Minibinder mutations against a Mytilus thioredoxin-like fold domain-containing protein

The binder covers a surface of this Mytilus protein where a helix lies beside several loops, mixing aliphatic and aromatic side chains with basic ones. The structures are models, and every statement about binding is a prediction from those models, with nothing measured.

Target sequence: MFSKIIFLILPLAIETTRVPPRPLGFIYGARSTNSALVEFDVYMGPLCPDSKAAFPTMVKLADHYGPDKLRFRMHLFPLLYHRNAFLVAMGTHSVDKMTNKNMTFIWAQNVYSHLDIFYDKTLTEDQVILKMIELAKSMGLPEVEFKQLVTNSGINHECRVEWIHGCSRGITSTPTFMINDVVVAEDDQANRSEADWIKIIDPILNQVQLKSCDSE

Starting binder, 70 residues: MSDDDFKIDEDLLDFIVEFYGPGFSEEEKEFIRIVAYQQFKDAYIEDREEYDQFKEYVEELLEEQEEENS

This is the structural model for those sequences.
């Protein structure tokens, strides 16, 4: 069959695998190399109102358990029809890089507090960047370095890799919540209370702790 | 409004693949297209104004590109 021969002979457009050199996402709190007992991964849109609604509860939840019990990892997943969201994601990656991960979540909180500003569809790209520079400056960050990073092609690439990784995990909406790599699939999870999250997480945490003890 | 009424403009999907896809494999570009379709379908159903405004924005960009190339 000539089709088999043609298939084998056809030059492959061999593109290098886009495996990131480090795990994706931003970890809240302590940067320990130790595994947490529960991995709590949340895919969040930088300008998503439901992600904004969930953000304070996710922080409270992480503070409640502590980093040894629960690791909150935020994955940026800009929704396509939020035209300014990709630029804001570049801002978040820039702050993470320039502050050695120390102000990433403070930045994210400040963005959500000013959601209406960044959501404004009348802004040009340069105006969105200017608004982010003003926010970075208000946080005490070096203006020139932030501007250089937020317009950097390497930061652009990191954002696209993170978004495409979300796609490869089947993410189509935000916020999307995973506990130990299992999607928590329910309507209106963005407004779930800390107490209700604790009811979900405590049994899982207890099972993991019992398993660790038994393995001794 | 039922899901069967939604018909995406392929130029919108092509725009997204061109934005996110450079430097990625054809399989990764396929994932981009599938996810983009679902995001736009969800927006059309639940957030129609956001969908319409973004679609119009992309149409304007593509028209500007065509004028520059002619």
């Amino acid at each position: 069959m000539f089709s088999k021969i043609i298939f084998l002979i056809l030059p492959l457009a061999i593109e290098t695998t886009r495996v990131p050199p480090r795990p994706l996402g931003f970890i809240y709190g302590a940067r320990s190399t130790n595994s947490a007992l529960v991995e709590f991964d949340v895919y969040m849109g930088p300008l998503c109102p439901d992600s904004k609604a969930a953000f304070p509860t996710m922080v409270k939840l992480a503070d409640h358990y502590g980093p040894d019990k629960l690791r909150f990892r935020m994955h940026l997943f800009p929704l396509l029809y939020h035209r300014n969201a990709f630029l804001v994601a570049m801002g978040t990656h820039s702050v993470d890089k320039m502050t050695n991960k120390n102000m990433t979540f403070i930045w994210a909180q400040n963005v959500y507090s000013h959601l209406d500003i960044f959501y404004d569809k009348t802004l040009t790209e340069d105006q969105v960047i200017l608004k982010m520079i003003e926010l970075a400056k208000s946080m005490g960050l070096p203006e020139v370095e932030f501007k250089q990073l937020v317009t950097n092609s390497g930061i652009n690439h990191e954002c696209r890799v993170e978004w495409i990784h979300g796609c490869s995990r089947g993410i189509t909406s935000t916020p999307t919540f995973m506990i130990n790599d299992v999607v928590v699939a329910e309507d209106d999870q963005a407004n779930r209370s800390e107490a209700d999250w604790i009811k979900i997480i405590d049994p899982i945490l207890n099972q993991v702790q019992l398993k660790s003890c038994d393995s001794e | 409004m039922s899901d069967d009424d939604f018909k995406i403009d392929e130029d919108l999907l092509d725009f997204i693949v061109e934005f996110y896809g450079p430097g990625f494999s054809e399989e990764e570009k396929e994932f981009i297209r599938i996810v983009a379709y679902q995001q736009f379908k969800d927006a059309y159903i639940e957030d129609r104004e956001e969908y319409d405004q973004f679609k119009e924005y992309v149409e304007e960009l593509l028209e500007e590109q065509e004028e520059e190339n002619s």

Initially, the binder's first helix and the following loop lie against target Leu80, Phe86 and the helix bearing Arg160 and Trp163. Its second helix runs from target Ile164 past Cys167 and Thr172 to Tyr81, and its third reaches target Tyr81, Arg83 and Lys121. All mutations are in the binder, and the starting design serves as the current lead until a mutant outranks it.

1. With D11E, F31A and Y57W, predicted affinity increases. In helix 3, binder Trp57 rests against target Arg83 as the tyrosine did, and its larger ring may offer a better cation-pi surface. Binder Ala31 grazes target Cys167, binder Glu11 stays out of the interface, and binder Glu28 gains a salt bridge to target Arg18. The credit cannot be divided, and all three mutations enter the current lead.

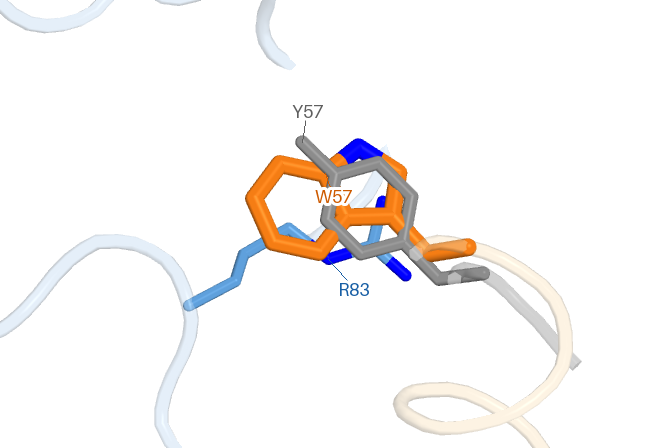
Y57W beside target Arg83, with the old side chain gray, the new one orange and target residues blue. Only one of the repeated predictions is pictured each time, with dashes for its possible hydrogen bonds; the text follows the consensus of the predictions, so the two can differ.

2. P22S with F40K scores far below the current lead and is dropped. Binder Pro22 had a backbone hydrogen bond to target Arg160, and binder Phe40 lay against target Leu80. A charged lysine could be a poor neighbor for that leucine, but the mutant cannot be placed reliably, so its contacts are unknown.

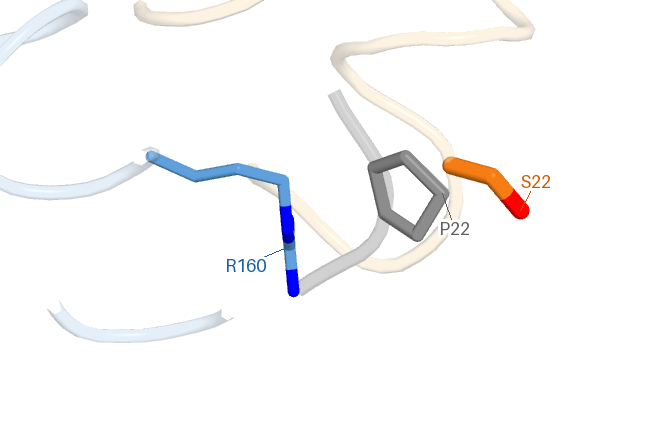
P22S near target Arg160, with the mutant superimposed on the earlier design's pose.

3. The mutant carrying E28I, I32V, E50D and F54I ranks much lower. Binder Ile28 cannot form the salt bridge to target Arg18. The shorter binder Asp50 still pairs with target Lys121 but loses target Tyr81 and Tyr119. Binder Val32 trades target Ile164 for Cys167, and binder Ile54 no longer reaches target Arg83. Backbone hydrogen bonds to target Arg160 also disappear, suggesting a broadly loosened interface.

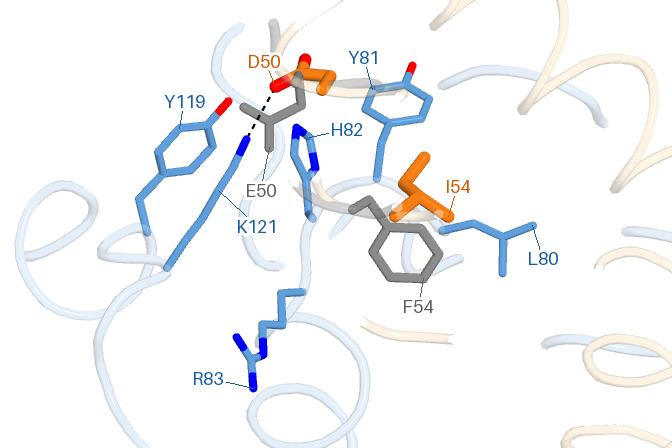
E50D and F54I with target Leu80, Tyr81, Arg83, Tyr119 and Lys121.

4. F40L plus A43W is expected to hurt considerably. In helix 2, binder Leu40 gives up target Leu80, while binder Trp43 meets target Tyr81 as the alanine did. The binder shifts, perhaps to accommodate the indole, and loses its salt bridge to target Arg18 and hydrogen bond to target Tyr119.

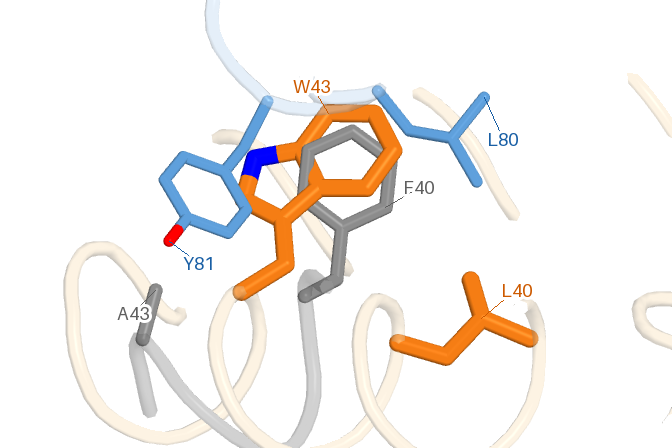
A43W and F40L beside target Leu80 and Tyr81.

5. F19Y and V35A leave predicted affinity about level, so the current lead stays. Binder Tyr19 loses the phenylalanine's contact with target Phe86, and the smaller binder Ala35 retains target Cys167 but not Thr172. Binder Gln39 picks up target Tyr81, which may offset these and other losses.

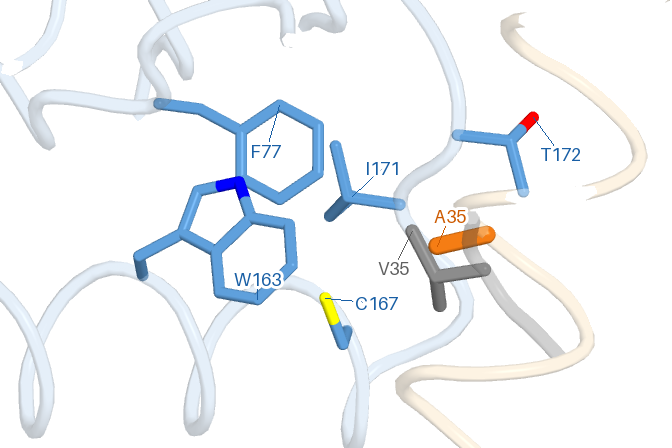
V35A among target Phe77, Trp163, Cys167, Ile171 and Thr172.

6. E27Q with Q53E scores above the current lead, and both are carried forward. Binder position 53, in helix 3, turns its hydrogen bond with target Lys121 into a salt bridge, while binder position 27 has no lasting contact either way. The charge pairing is a plausible cause, though it is not tested alone. The gain comes despite losing the salt bridge to target Arg18.

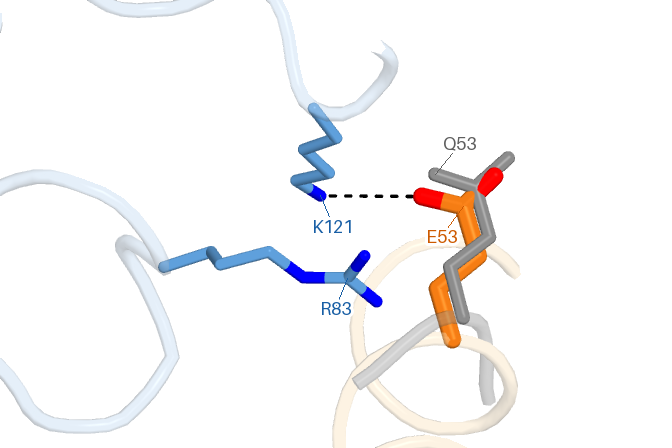
Q53E with target Arg83 and Lys121.

7. Predicted affinity decreases with E26R, E28I, A31K and A43S. Along helix 2, binder Ile28 only brushes target Ile164, and the long binder Lys31 lies on target Ser168, whereas alanine sat against target Cys167. Binder Ser43 keeps target Tyr81, and binder Arg26 loses a faint contact with target Glu15. The binder moves, possibly because this helix no longer seats as closely.

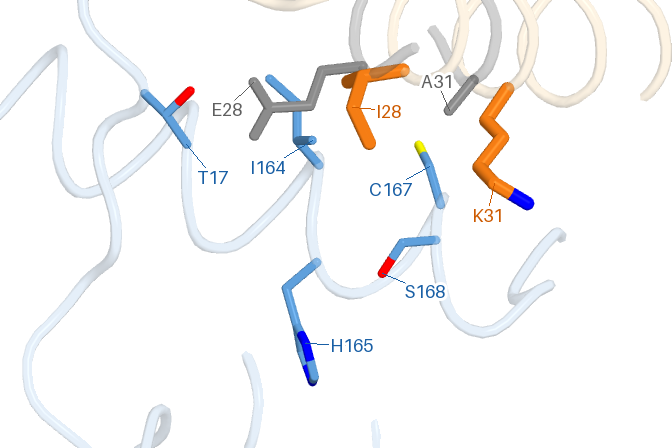
E28I and A31K near target Thr17, Ile164, Cys167 and Ser168.

8. A31G, Q39K and F54Y together rank far lower. Binder Gln39 had hydrogen bonded to the backbone of target Leu80 and Thr172; lysine bonds to the backbone of target Ile171 instead, and the pose changes. An amide can both donate and accept hydrogen bonds, which may suit these loops better. Binder Gly31 loses target Cys167 and could weaken its own helix, while binder Tyr54 adds contact with target Arg83.

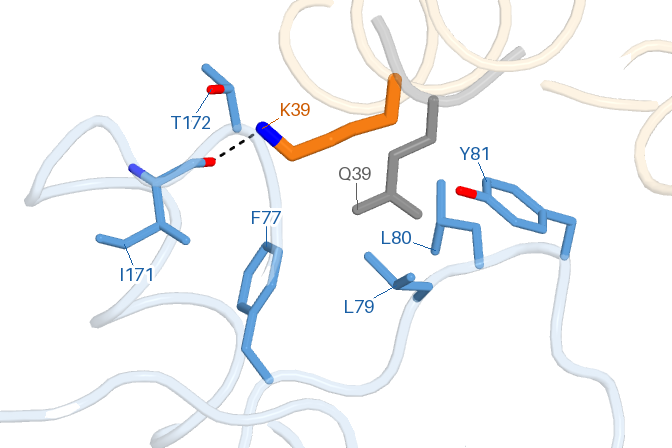
Q39K among target Phe77, Leu79, Leu80, Tyr81, Ile171 and Thr172.

9. The combination of Y20E, G21V and E53D is expected to hurt. Binder Tyr20 had covered target Leu80, Phe86 and Trp163, a nonpolar patch that probably disfavors a carboxylate. In the altered pose, binder Glu20 and Val21 merely skim target Ser3 and Arg160. Binder Asp53 preserves the salt bridge to target Lys121, which points toward helix 1 as the trouble.

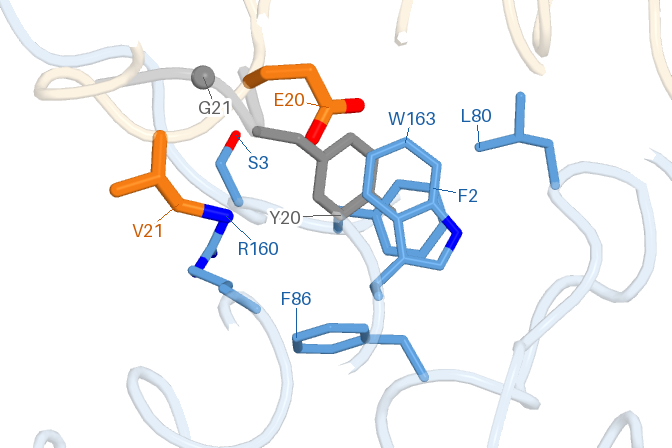
Y20E and G21V with target Ser3, Leu80, Phe86, Arg160 and Trp163.

10. With P22A, E28D and F54R, predicted affinity decreases sharply. Binder Ala22 keeps the backbone bond to target Arg160, and binder Asp28 stays against target Ile164. Binder Arg54 retains target Tyr81 but loses Leu80, so replacing a hydrophobic ring with a charge here is the likeliest cost.

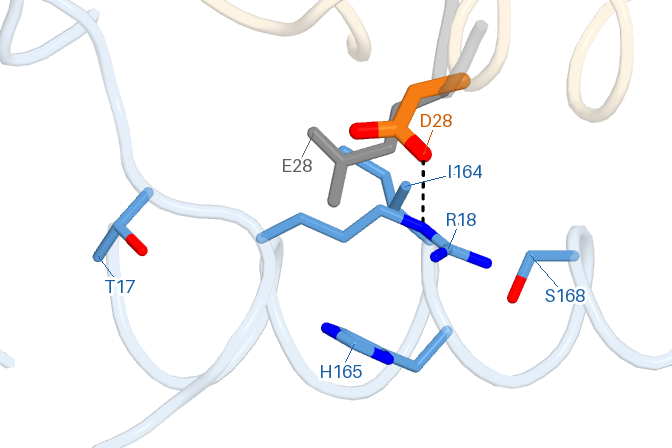
E28D near target Thr17, Arg18, Ile164, His165 and Ser168.

11. Y20V, E28T, D42H and W57E score far below the current lead. No dependable complex emerges, so new contacts cannot explain the result. The mutations do remove the binder rings that lay against target Trp163 and Arg83, and alter the residues beside target Ile164 and Thr172.

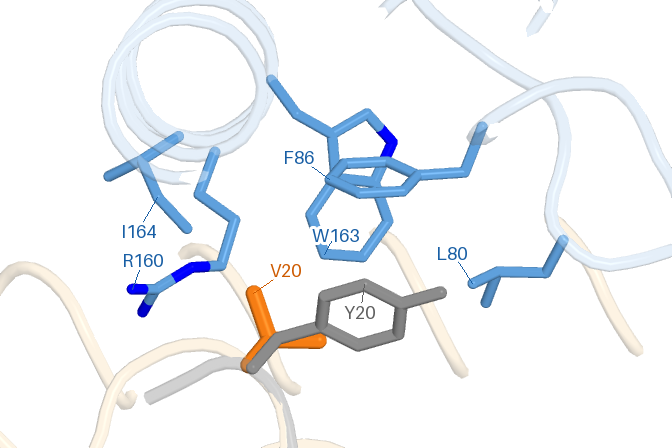
Y20V with target Leu80, Phe86, Arg160, Trp163 and Ile164.

12. The mutant with Y20R, F40M, A43L and L62K ranks higher and becomes the current lead. Binder Arg20 gives up target Phe86 but keeps target Leu80, Trp163 and the backbone bond to Arg160. Arginine's long chain and cationic tip may suit leucine and tryptophan in a way glutamate does not. Binder Leu43 puts a larger nonpolar group against target Tyr81, which binder Met40 touches lightly, and binder Lys62 makes no lasting contact. Binder Glu50 also regains its salt bridge to target Lys121. No mutation can be singled out.

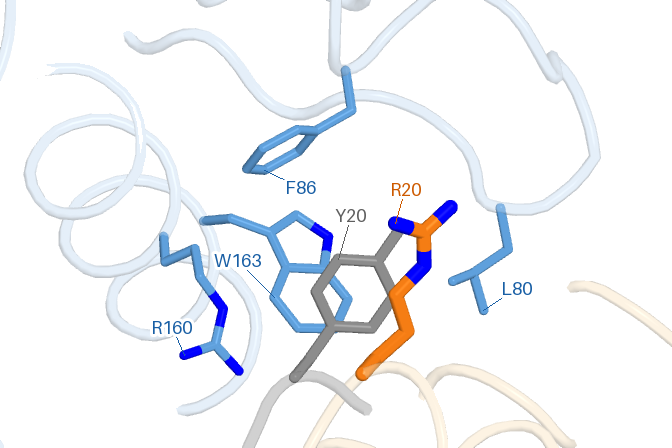
Y20R beside target Leu80, Phe86, Arg160 and Trp163.

13. Q38R, L43F, E50A and E60T are expected to hurt. Binder Arg38 and Phe43 maintain contact with target Thr172 and Tyr81, respectively, and binder Thr60 loses only a marginal contact with target Arg83. The clearest change, and a likely contributor, is that binder Ala50 has no carboxylate to pair with target Lys121.

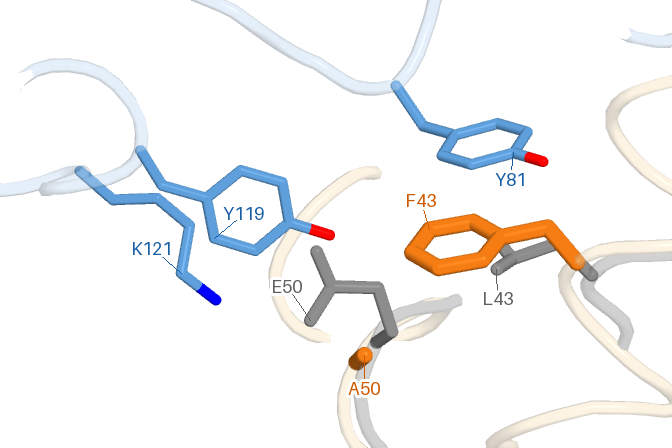
E50A and L43F with target Tyr81, Tyr119 and Lys121.

14. P22S with E59R ranks about even with the current lead and is not kept. Binder Ser22 still bonds to target Arg160 through its backbone, an interaction that does not require proline, and binder position 59 remains outside the interface. This suggests F40K was the main problem in mutant 2, although the surrounding sequence differs.

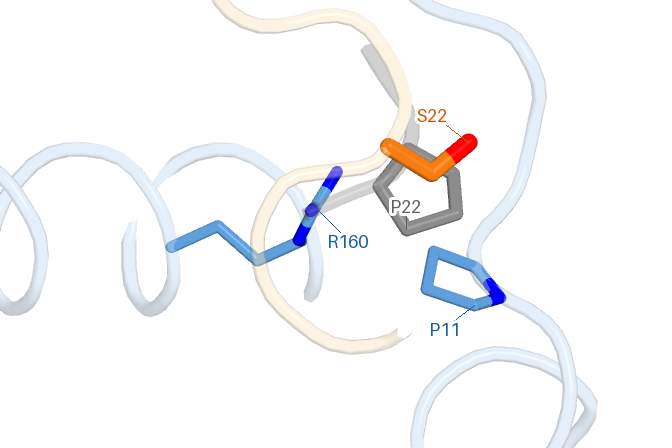
P22S near target Pro11 and Arg160.

15. E28G plus V35H brings a large decrease in predicted affinity. Binder His35 adds contacts with target Phe77 and Trp163 and a hydrogen bond to the backbone of target Ile171. However, the binder repositions, and its Arg20 leaves target Leu80 while its Phe24 leaves target Trp163. Binder Gly28 also forfeits a hydrogen bond to target Thr17. A bulkier residue may gain local contacts at its neighbors' expense.

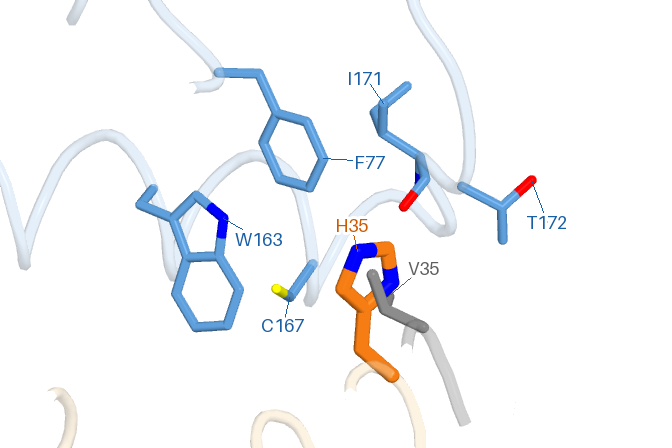
V35H among target Phe77, Trp163, Cys167, Ile171 and Thr172.

16. F24D, E28F, A31V and F54M rank much lower. In the binder loop, Phe24 had nestled against target Arg160, Trp163 and Ile164. Aspartate holds none of these despite the nearby positive charge, suggesting that this spot rewards nonpolar packing. Binder Phe28 loses the bond to target Thr17, binder Val31 only grazes target Cys167 and Ser168, and the pose moves. Binder Met54 retains target Leu80 and Tyr81.

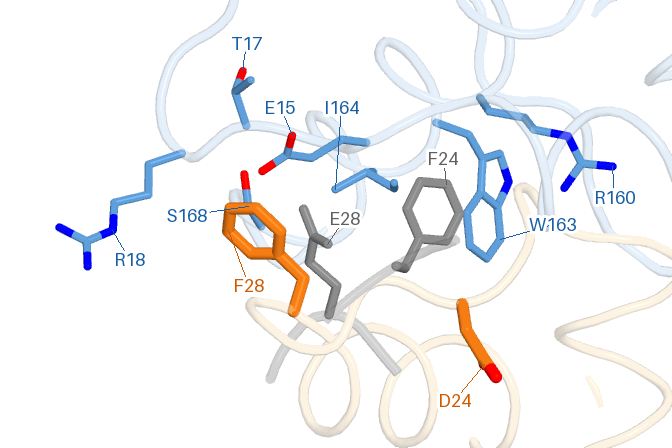
E28F and F24D with target Thr17, Arg18, Arg160, Trp163 and Ile164.

17. R20Y, Y37E and L61K score below the current lead. Binder Tyr20 recovers target Phe86, binder Lys61 forms a salt bridge with target Glu125, and binder Glu37 stays clear of the target. Meanwhile, binder Phe24 loses target Trp163, and binder Gln39 loses target Leu79 and its bond to target Thr172. This fits a preference for arginine at binder position 20 without isolating it.

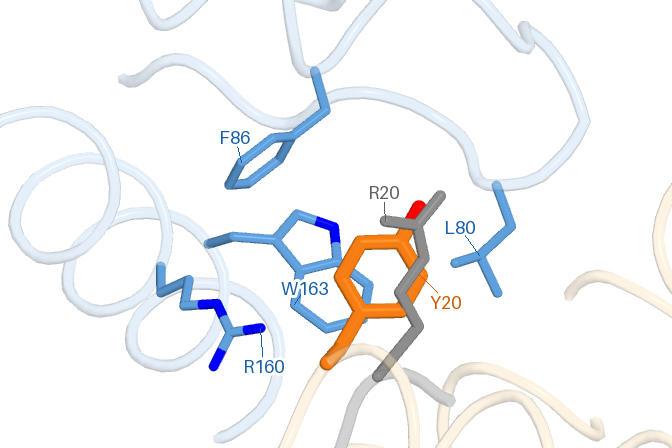
R20Y beside target Leu80, Phe86, Arg160 and Trp163.

The best design overall is mutant 12, which carries D11E, Y20R, E27Q, F31A, F40M, A43L, Q53E, Y57W and L62K. It ranks far above the start, and its interface is predicted with confidence.

Final sequence: MSDDDFKIDEELLDFIVEFRGPGFSEQEKEAIRIVAYQQMKDLYIEDREEYDEFKEWVEELKEEQEEENS

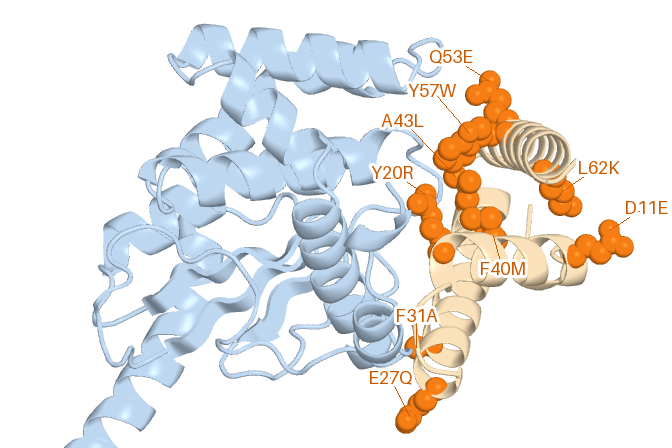
The final complex, with the target pale blue, the binder pale orange and side chains that differ from the start as orange spheres.

The predictions favor nonpolar cover for target Leu80 and Tyr81, supplied by binder Ile16, Leu43 and Phe54, and for target Trp163 and Ile164, supplied by binder Phe24 and Ile32. Binder Arg20 spans these patches, and the compact binder Ala31 and Val35 sit against target Cys167. Around this core, the models favor binder Gln39 bonding to the target's loop backbone, binder Glu28 by target Thr17, acidic binder residues 50 and 53 at target Lys121, and an aromatic binder residue 57 against target Arg83.

Because the mutations come in groups, what to avoid is an inference. The predictions disfavor acids at binder positions 20 and 24, positive charges at 39, 40 and 54, bulky groups at 31 and 35, tryptophan at 43, and glycines in helix 2.